User: My target is a carboxyltransferase domain-containing protein from Gammaproteobacteria, and my binder is a nanobody.

Target: MKPRIEVVAIDCLMLRLFDDIAESNMPWMLAASERLRASFAGQLIDLVPSYTTLMVHYDLLALSPAQARELINQALTGLQP

Starting design: QVQLQESGGGLVQPGGSLRLSCAASGSVFSLNNFGWYRQAPGKQRELVAAIDSDGTAFYADSVKGRFTISRDNAKNTVYLQMNSLKPEDTAVYYCTARDPITRERYWGQGTQVTVSS

Folding the sequences together gives this model.
Amino acid sequence: MKPRIEVVAIDCLMLRLFDDIAESNMPWMLAASERLRASFAGQLIDLVPSYTTLMVHYDLLALSPAQARELINQALTGLQP
Amino acid sequence: QVQLQESGGGLVQPGGSLRLSCAASGSVFSLNNFGWYRQAPGKQRELVAAIDSDGTAFYADSVKGRFTISRDNAKNTVYLQMNSLKPEDTAVYYCTARDPITRERYWGQGTQVTVSS
Repeated sequence: MKPRIEVVAIDCLMLRLFDDIAESNMPWMLAASERLRASFAGQLIDLVPSYTTLMVHYDLLALSPAQARELINQALTGLQP
Repeated sequence: QVQLQESGGGLVQPGGSLRLSCAASGSVFSLNNFGWYRQAPGKQRELVAAIDSDGTAFYADSVKGRFTISRDNAKNTVYLQMNSLKPEDTAVYYCTARDPITRERYWGQGTQVTVSS
């Protein structure tokens, strides 16, 4: 897992966890989703998982883009499936 | 308590311009960040522009270069200058503000913008 963050909109970041689709990704995707929801808490508008990515839609009036990136990095620290 | 009141919406032809205003009243001293959201029929509300207490502005890609957010702190008013309007900009536009101390989020009642021939 090599996490990468891409800007996809003014208040949306795309977190890419995997390069390839695999059934073994699911435990990681679920674990990351739970961590992100806890990390962003009430400042999360929506979290949309896909096969290898998570789209993080956050409240830009509450979090700057730099703060949102930091919350993502913190959520992934020590992540276990 | 904070109240936000939008004004300046209306009907305009494609290529035209409108200026929206959002006047904040009440306990406005601690408000830091303002934004404009819009919601078109059948679509989710989306952030269009935001401005922080330092005057730094953020824009959605769909409006960048055409819309300008600004603030007049003496009047507790935020503006959205909308130029080169397209039919896709048709929506109800909502002003929003945040109080970082109470963490409250305030919304106006919205103003309709319709871009049509």

How does the nanobody sit?

Advisor: It covers a patch made mostly of loops. Numbering each chain sequentially, CDR1 Asn33 rests against target Leu61 and hydrogen-bonds to its backbone. Framework Leu47 meets target Ile10, Asp11 and Leu60, while CDR2 Phe58 covers target Ile10, Leu60 and helical Pro65. In CDR3, Thr96 contacts target Leu61, Arg98 contacts target Ala62, and Arg105 lies against target Leu61 while forming a salt bridge with target Asp59.

All structures and outcomes here are computed predictions, untested by experiment. Each candidate is compared with the reference, the best design so far.

User: Do p.Phe34Met, p.Arg98Gln and p.Arg105Leu strengthen the binder's hold?

Advisor: No, predicted binding gets weaker. CDR1 Phe34 only grazes target Leu61, but the arginines supply packing and the bridge to target Asp59. The candidate has no reliable placement, so its new contacts are unknown.

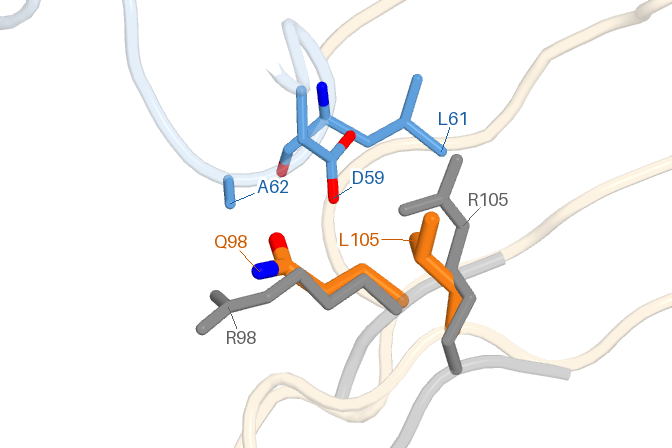
Edits p.Arg98Gln and p.Arg105Leu overlaid on the reference pose, with old side chains gray, new ones orange, and target Asp59, Leu61 and Ala62 blue. Only one of the repeated predictions is pictured each time, with dashes for its possible hydrogen bonds; the text goes by what most predictions agree on, which may be fewer bonds.

User: Is binding better after p.Tyr59Trp and p.Arg105Lys, or not?

Advisor: Not better; it's predicted to be worse. CDR2 Tyr59 brushes target Ile10, and tryptophan adds bulk. Lysine keeps Arg105's charge but changes its reach. Without a dependable pose, neither edit can be singled out.

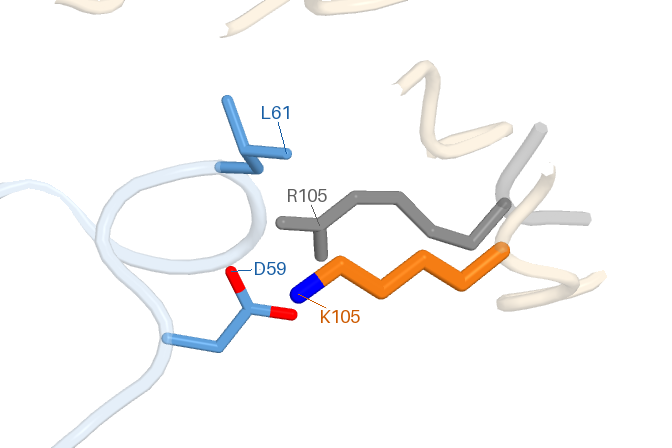
Edit p.Arg105Lys with target Asp59 and Leu61.

User: Are p.Phe34Trp and p.Arg105Tyr likely to hurt the interaction?

Advisor: Yes, they're expected to hurt it. Tryptophan enlarges a marginal contact residue, and tyrosine cannot form Arg105's salt bridge with target Asp59. Where either ring ends up is uncertain.

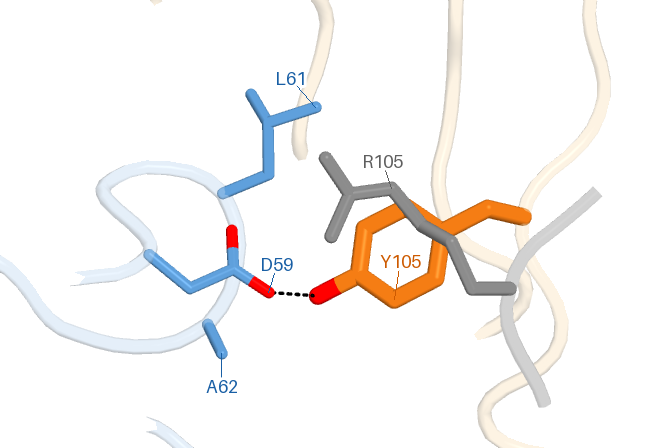
Edit p.Arg105Tyr with target Asp59, Leu61 and Ala62.

User: Does the candidate with p.Asn33Ile and p.Phe58Ala represent an improvement?

Advisor: No, a predicted regression. Isoleucine's side chain cannot hydrogen-bond to target Leu61, and alanine removes the ring covering target Ile10, Leu60 and Pro65. Either could matter, but no trustworthy pose emerges.

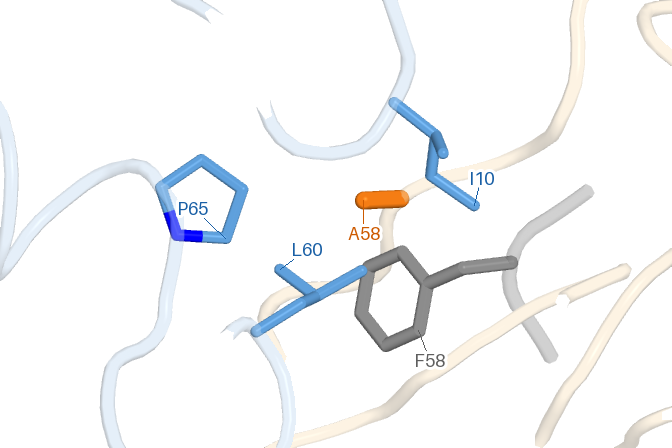
Edit p.Phe58Ala with target Ile10, Leu60 and Pro65.

User: Assume p.Gly35Ser and p.Phe58Leu are introduced. Is binding predicted to drop?

Advisor: Yes, it's predicted to drop. CDR1 Gly35 skims target Leu61, so serine might crowd it, while leucine may cover the hydrophobic patch less well than Phe58. Both are inferences, since the new contacts are unresolved.

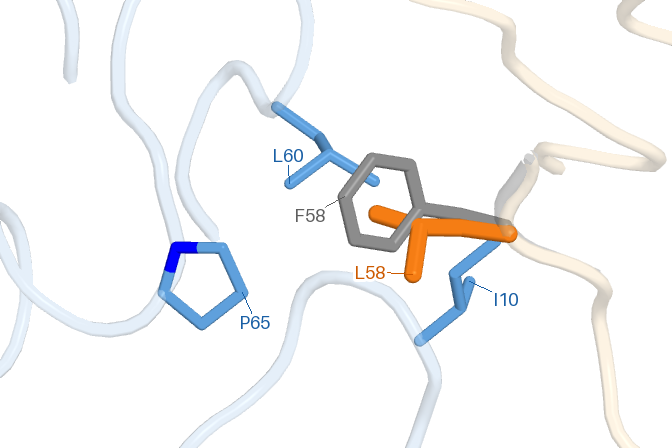
Edit p.Phe58Leu overlaid on the reference pose, with target Ile10, Leu60 and Pro65.

User: With p.Arg98Met and p.Arg105Ala, does the candidate bind more tightly than the reference?

Advisor: No, less tightly, as modelled. The arginines contact target Asp59, Leu61 and Ala62, and both replacements are neutral. Losing both charges near an aspartate may be costly, though the candidate cannot be placed reliably.

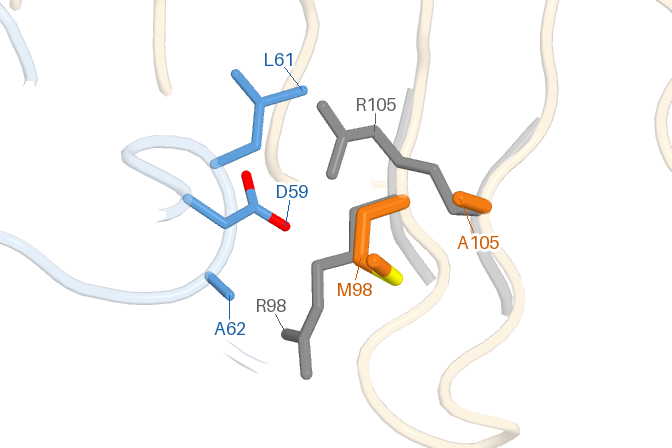
Edits p.Arg98Met and p.Arg105Ala overlaid on the reference pose, with target Asp59, Leu61 and Ala62.

User: Do p.Asn33Leu and p.Arg105Tyr strengthen the hold?

Advisor: No, computed binding weakens. Leucine is about asparagine's size but lacks the amide for bonding to target Leu61's backbone, and tyrosine offers target Asp59 no charge. No settled pose shows which matters.

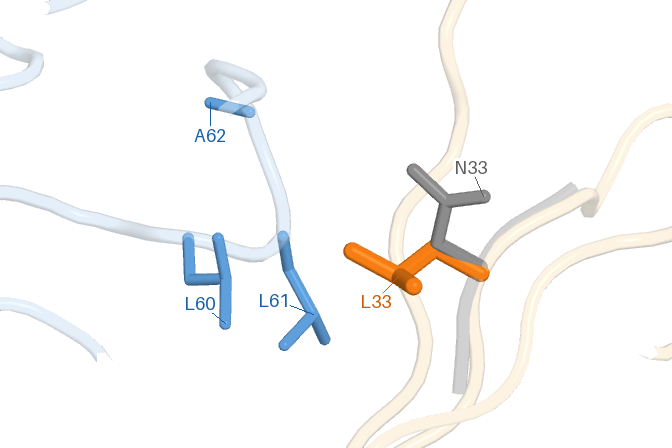
Edit p.Asn33Leu overlaid on the reference pose, with target Leu60, Leu61 and Ala62.

User: Is binding better after p.Phe34Pro and p.Tyr59Asn, or not?

Advisor: It's predicted to be worse. The original residues only brush target Leu61 and Ile10, and the new arrangement is uncertain, so contacts explain little. Proline might disturb the binder's backbone beside Asn33.

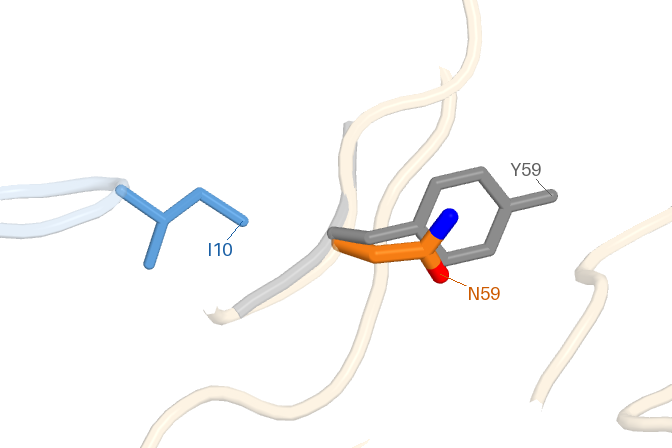
Edit p.Tyr59Asn overlaid on the reference pose, with target Ile10.

User: Are p.Asn33Phe and p.Arg105Phe likely to hurt?

Advisor: Yes, the prediction is that they hurt. Phenylalanine can reproduce neither the hydrogen bond to target Leu61 nor the bridge to target Asp59. With no convincing pose, there's no sign that hydrophobic packing compensates.

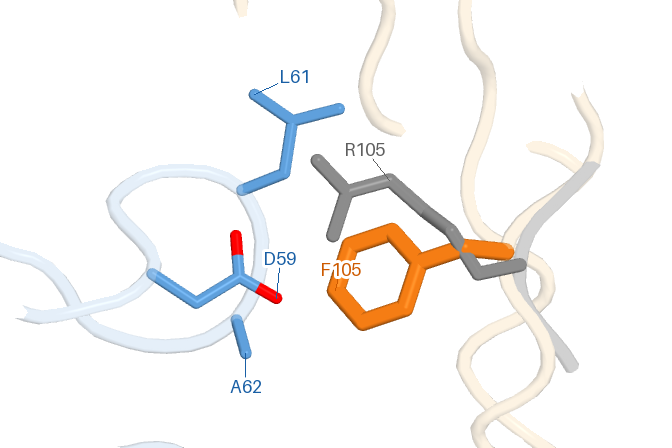
Edit p.Arg105Phe overlaid on the reference pose, with target Asp59, Leu61 and Ala62.

User: Do p.Phe58Tyr, p.Thr96Ser and p.Arg105Thr together represent an improvement?

Advisor: Yes, a predicted improvement, and this becomes the reference. Tyr58 keeps the aromatic contact with target Ile10, Leu60 and Pro65. Ser96 only grazes target Leu61 and Thr105 makes no lasting contact, but framework Tyr37 and CDR3 Arg98 now press against that leucine.

The smaller side chains may let their neighbours close in, although no edit is isolated. Arg105's salt bridge is evidently dispensable here, so its loss alone is a doubtful explanation for the earlier setbacks.

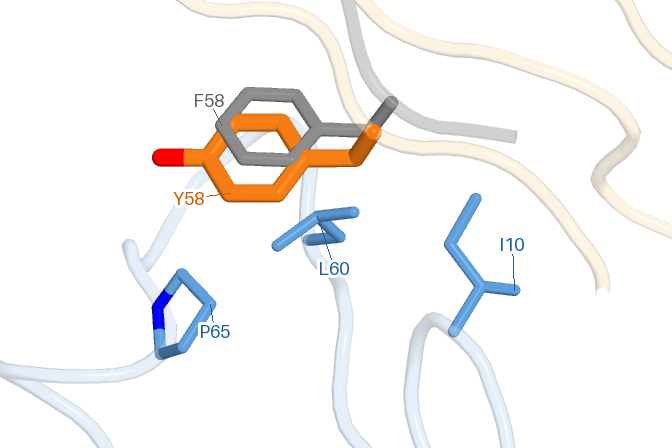
Edit p.Phe58Tyr with target Ile10, Leu60 and Pro65.

User: Assume p.Val28Ile and p.Pro100Leu are added. Is binding predicted to drop?

Advisor: No, it's predicted to rise, and both edits carry forward. Neither CDR1 position 28 nor CDR3 position 100 consistently touches the target, before or after, so contacts don't explain the gain. Altered loop shape is one possibility.

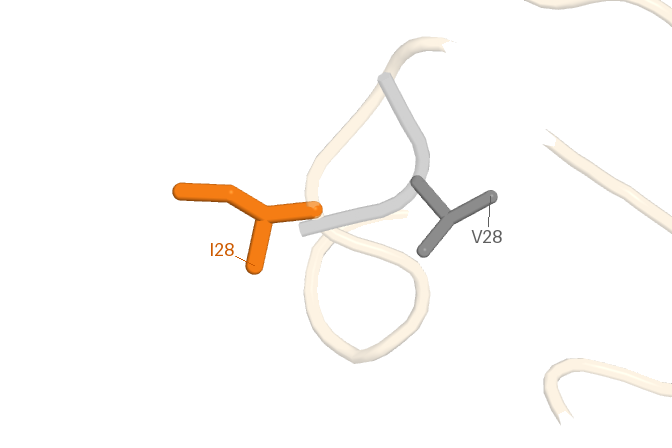
Edit p.Val28Ile, with no target residue close enough to draw.

User: With p.Tyr59Thr and p.Arg98Met, does the candidate bind more tightly than this reference?

Advisor: No, far less tightly, as modelled. Binder Tyr59 hardly meets target Ile10, whereas Arg98 now lies against target Leu61 and Ala62. That makes the arginine edit the likelier cause, but the edits are paired and the pose is unresolved.

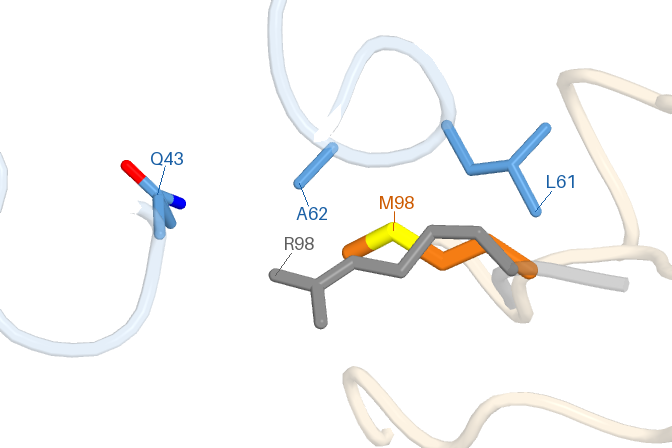
Edit p.Arg98Met with target Gln43, Leu61 and Ala62.

User: Do p.Gly35Ile, p.Tyr58Ala and p.Ser96Phe strengthen the hold?

Advisor: No, predicted binding gets much weaker. Alanine removes the ring over target Ile10, Leu60 and Pro65, while two small residues beside target Leu61 become bulky. Lost packing and crowding are plausible, with no reliable structure to confirm either.

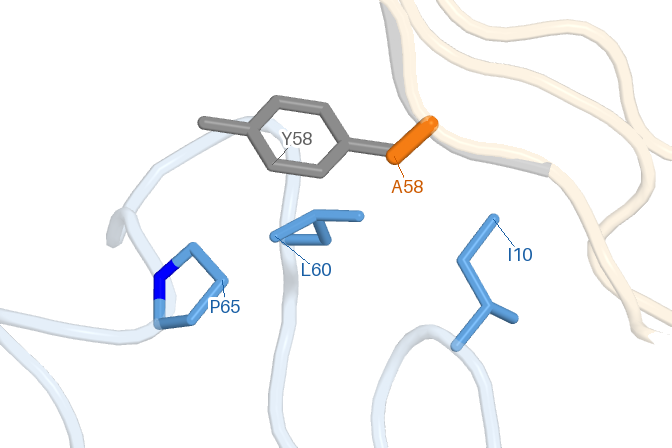
Edit p.Tyr58Ala overlaid on the reference pose, with target Ile10, Leu60 and Pro65.

User: Is binding better after p.Asn33Tyr and p.Tyr58Leu, or not?

Advisor: Not better; it's computed to be far worse. A large ring replaces the small amide bonded to target Leu61, and binder position 58 loses its aromatic face. The new contacts are unknown, but the result echoes earlier candidates with similar edits.

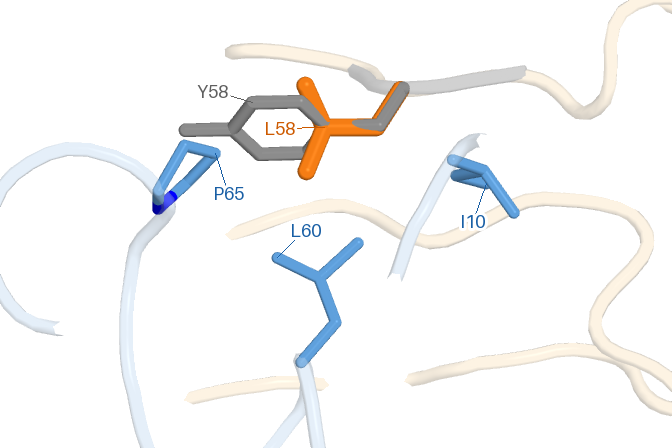
Edit p.Tyr58Leu overlaid on the reference pose, with target Ile10, Leu60 and Pro65.

User: Are p.Asp52His and p.Thr105Ser likely to hurt the interaction?

Advisor: No, they're expected to help, and both join the reference. CDR2 Asp52 has no stable contact, whereas His52 hydrogen-bonds to target Leu60's backbone and rests against target Ser64. Thr105 just grazes target Asp59 in the outgoing reference; Ser105 makes no persistent contact, and binder Arg98 gains a salt bridge to that aspartate. The added polar contacts plausibly explain the gain, though each edit's share is unknown.

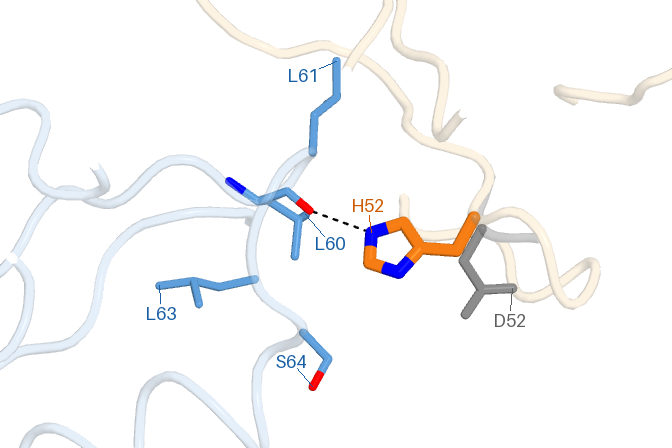
Edit p.Asp52His with target Leu60, Leu61, Leu63 and Ser64.

User: Does the candidate with p.Phe34Pro and p.Ala50Leu represent an improvement?

Advisor: No, a large predicted regression. Binder Phe34 skims target Leu61, and CDR2 Ala50 lightly touches target Leu60 and Leu61. Proline could distort the backbone and leucine could crowd the interface, but the placement is too uncertain to tell.

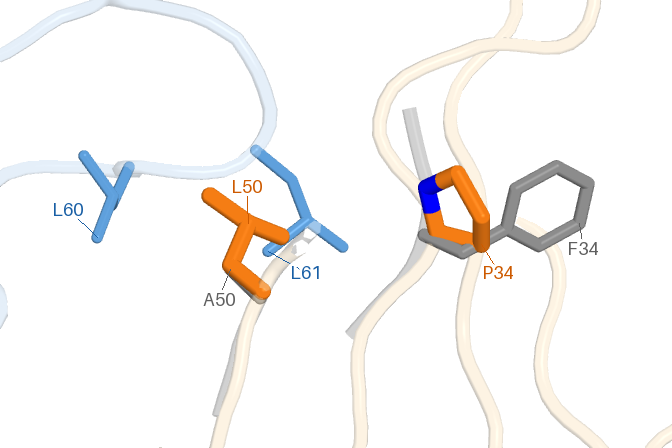
Edits p.Ala50Leu and p.Phe34Pro overlaid on the reference pose, with target Leu60 and Leu61.

User: Which design is best overall?

Advisor: The one carrying p.Val28Ile, p.Asp52His, p.Phe58Tyr, p.Thr96Ser, p.Pro100Leu and p.Arg105Ser relative to the start. It's predicted to bind far better than the starting design, with a confidently modelled interface.

Final design: QVQLQESGGGLVQPGGSLRLSCAASGSIFSLNNFGWYRQAPGKQRELVAAIHSDGTAYYADSVKGRFTISRDNAKNTVYLQMNSLKPEDTAVYYCSARDLITRESYWGQGTQVTVSS

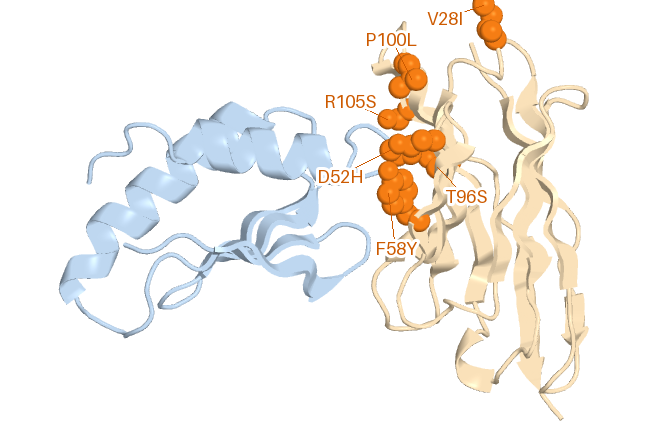
The whole final complex, with the target pale blue, the binder pale orange and side chains that differ from the start as orange spheres.

User: What does this target want from a binder?

Advisor: The predictions favor surrounding target Leu61 with binder Asn33, Tyr37, Leu47 and Arg98. They favor an aromatic ring at binder position 58 over target Ile10, Leu60 and Pro65, with hydrophobic Leu47 sharing part of that patch. Polar partners complete the interface: Asn33 and His52 bond to the target loop's backbone, and positively charged Arg98 pairs with target Asp59. Small hydroxyl-bearing residues at binder positions 96 and 105 accompany the gains.

The predictions disfavor candidates with hydrophobic or aromatic replacements for Asn33, alanine or leucine at 58, a neutral residue at 98, replacements for Phe34 or Tyr59, or added bulk at 35, 50 or 96. Every candidate combines edits, so these are patterns across designs rather than isolated effects.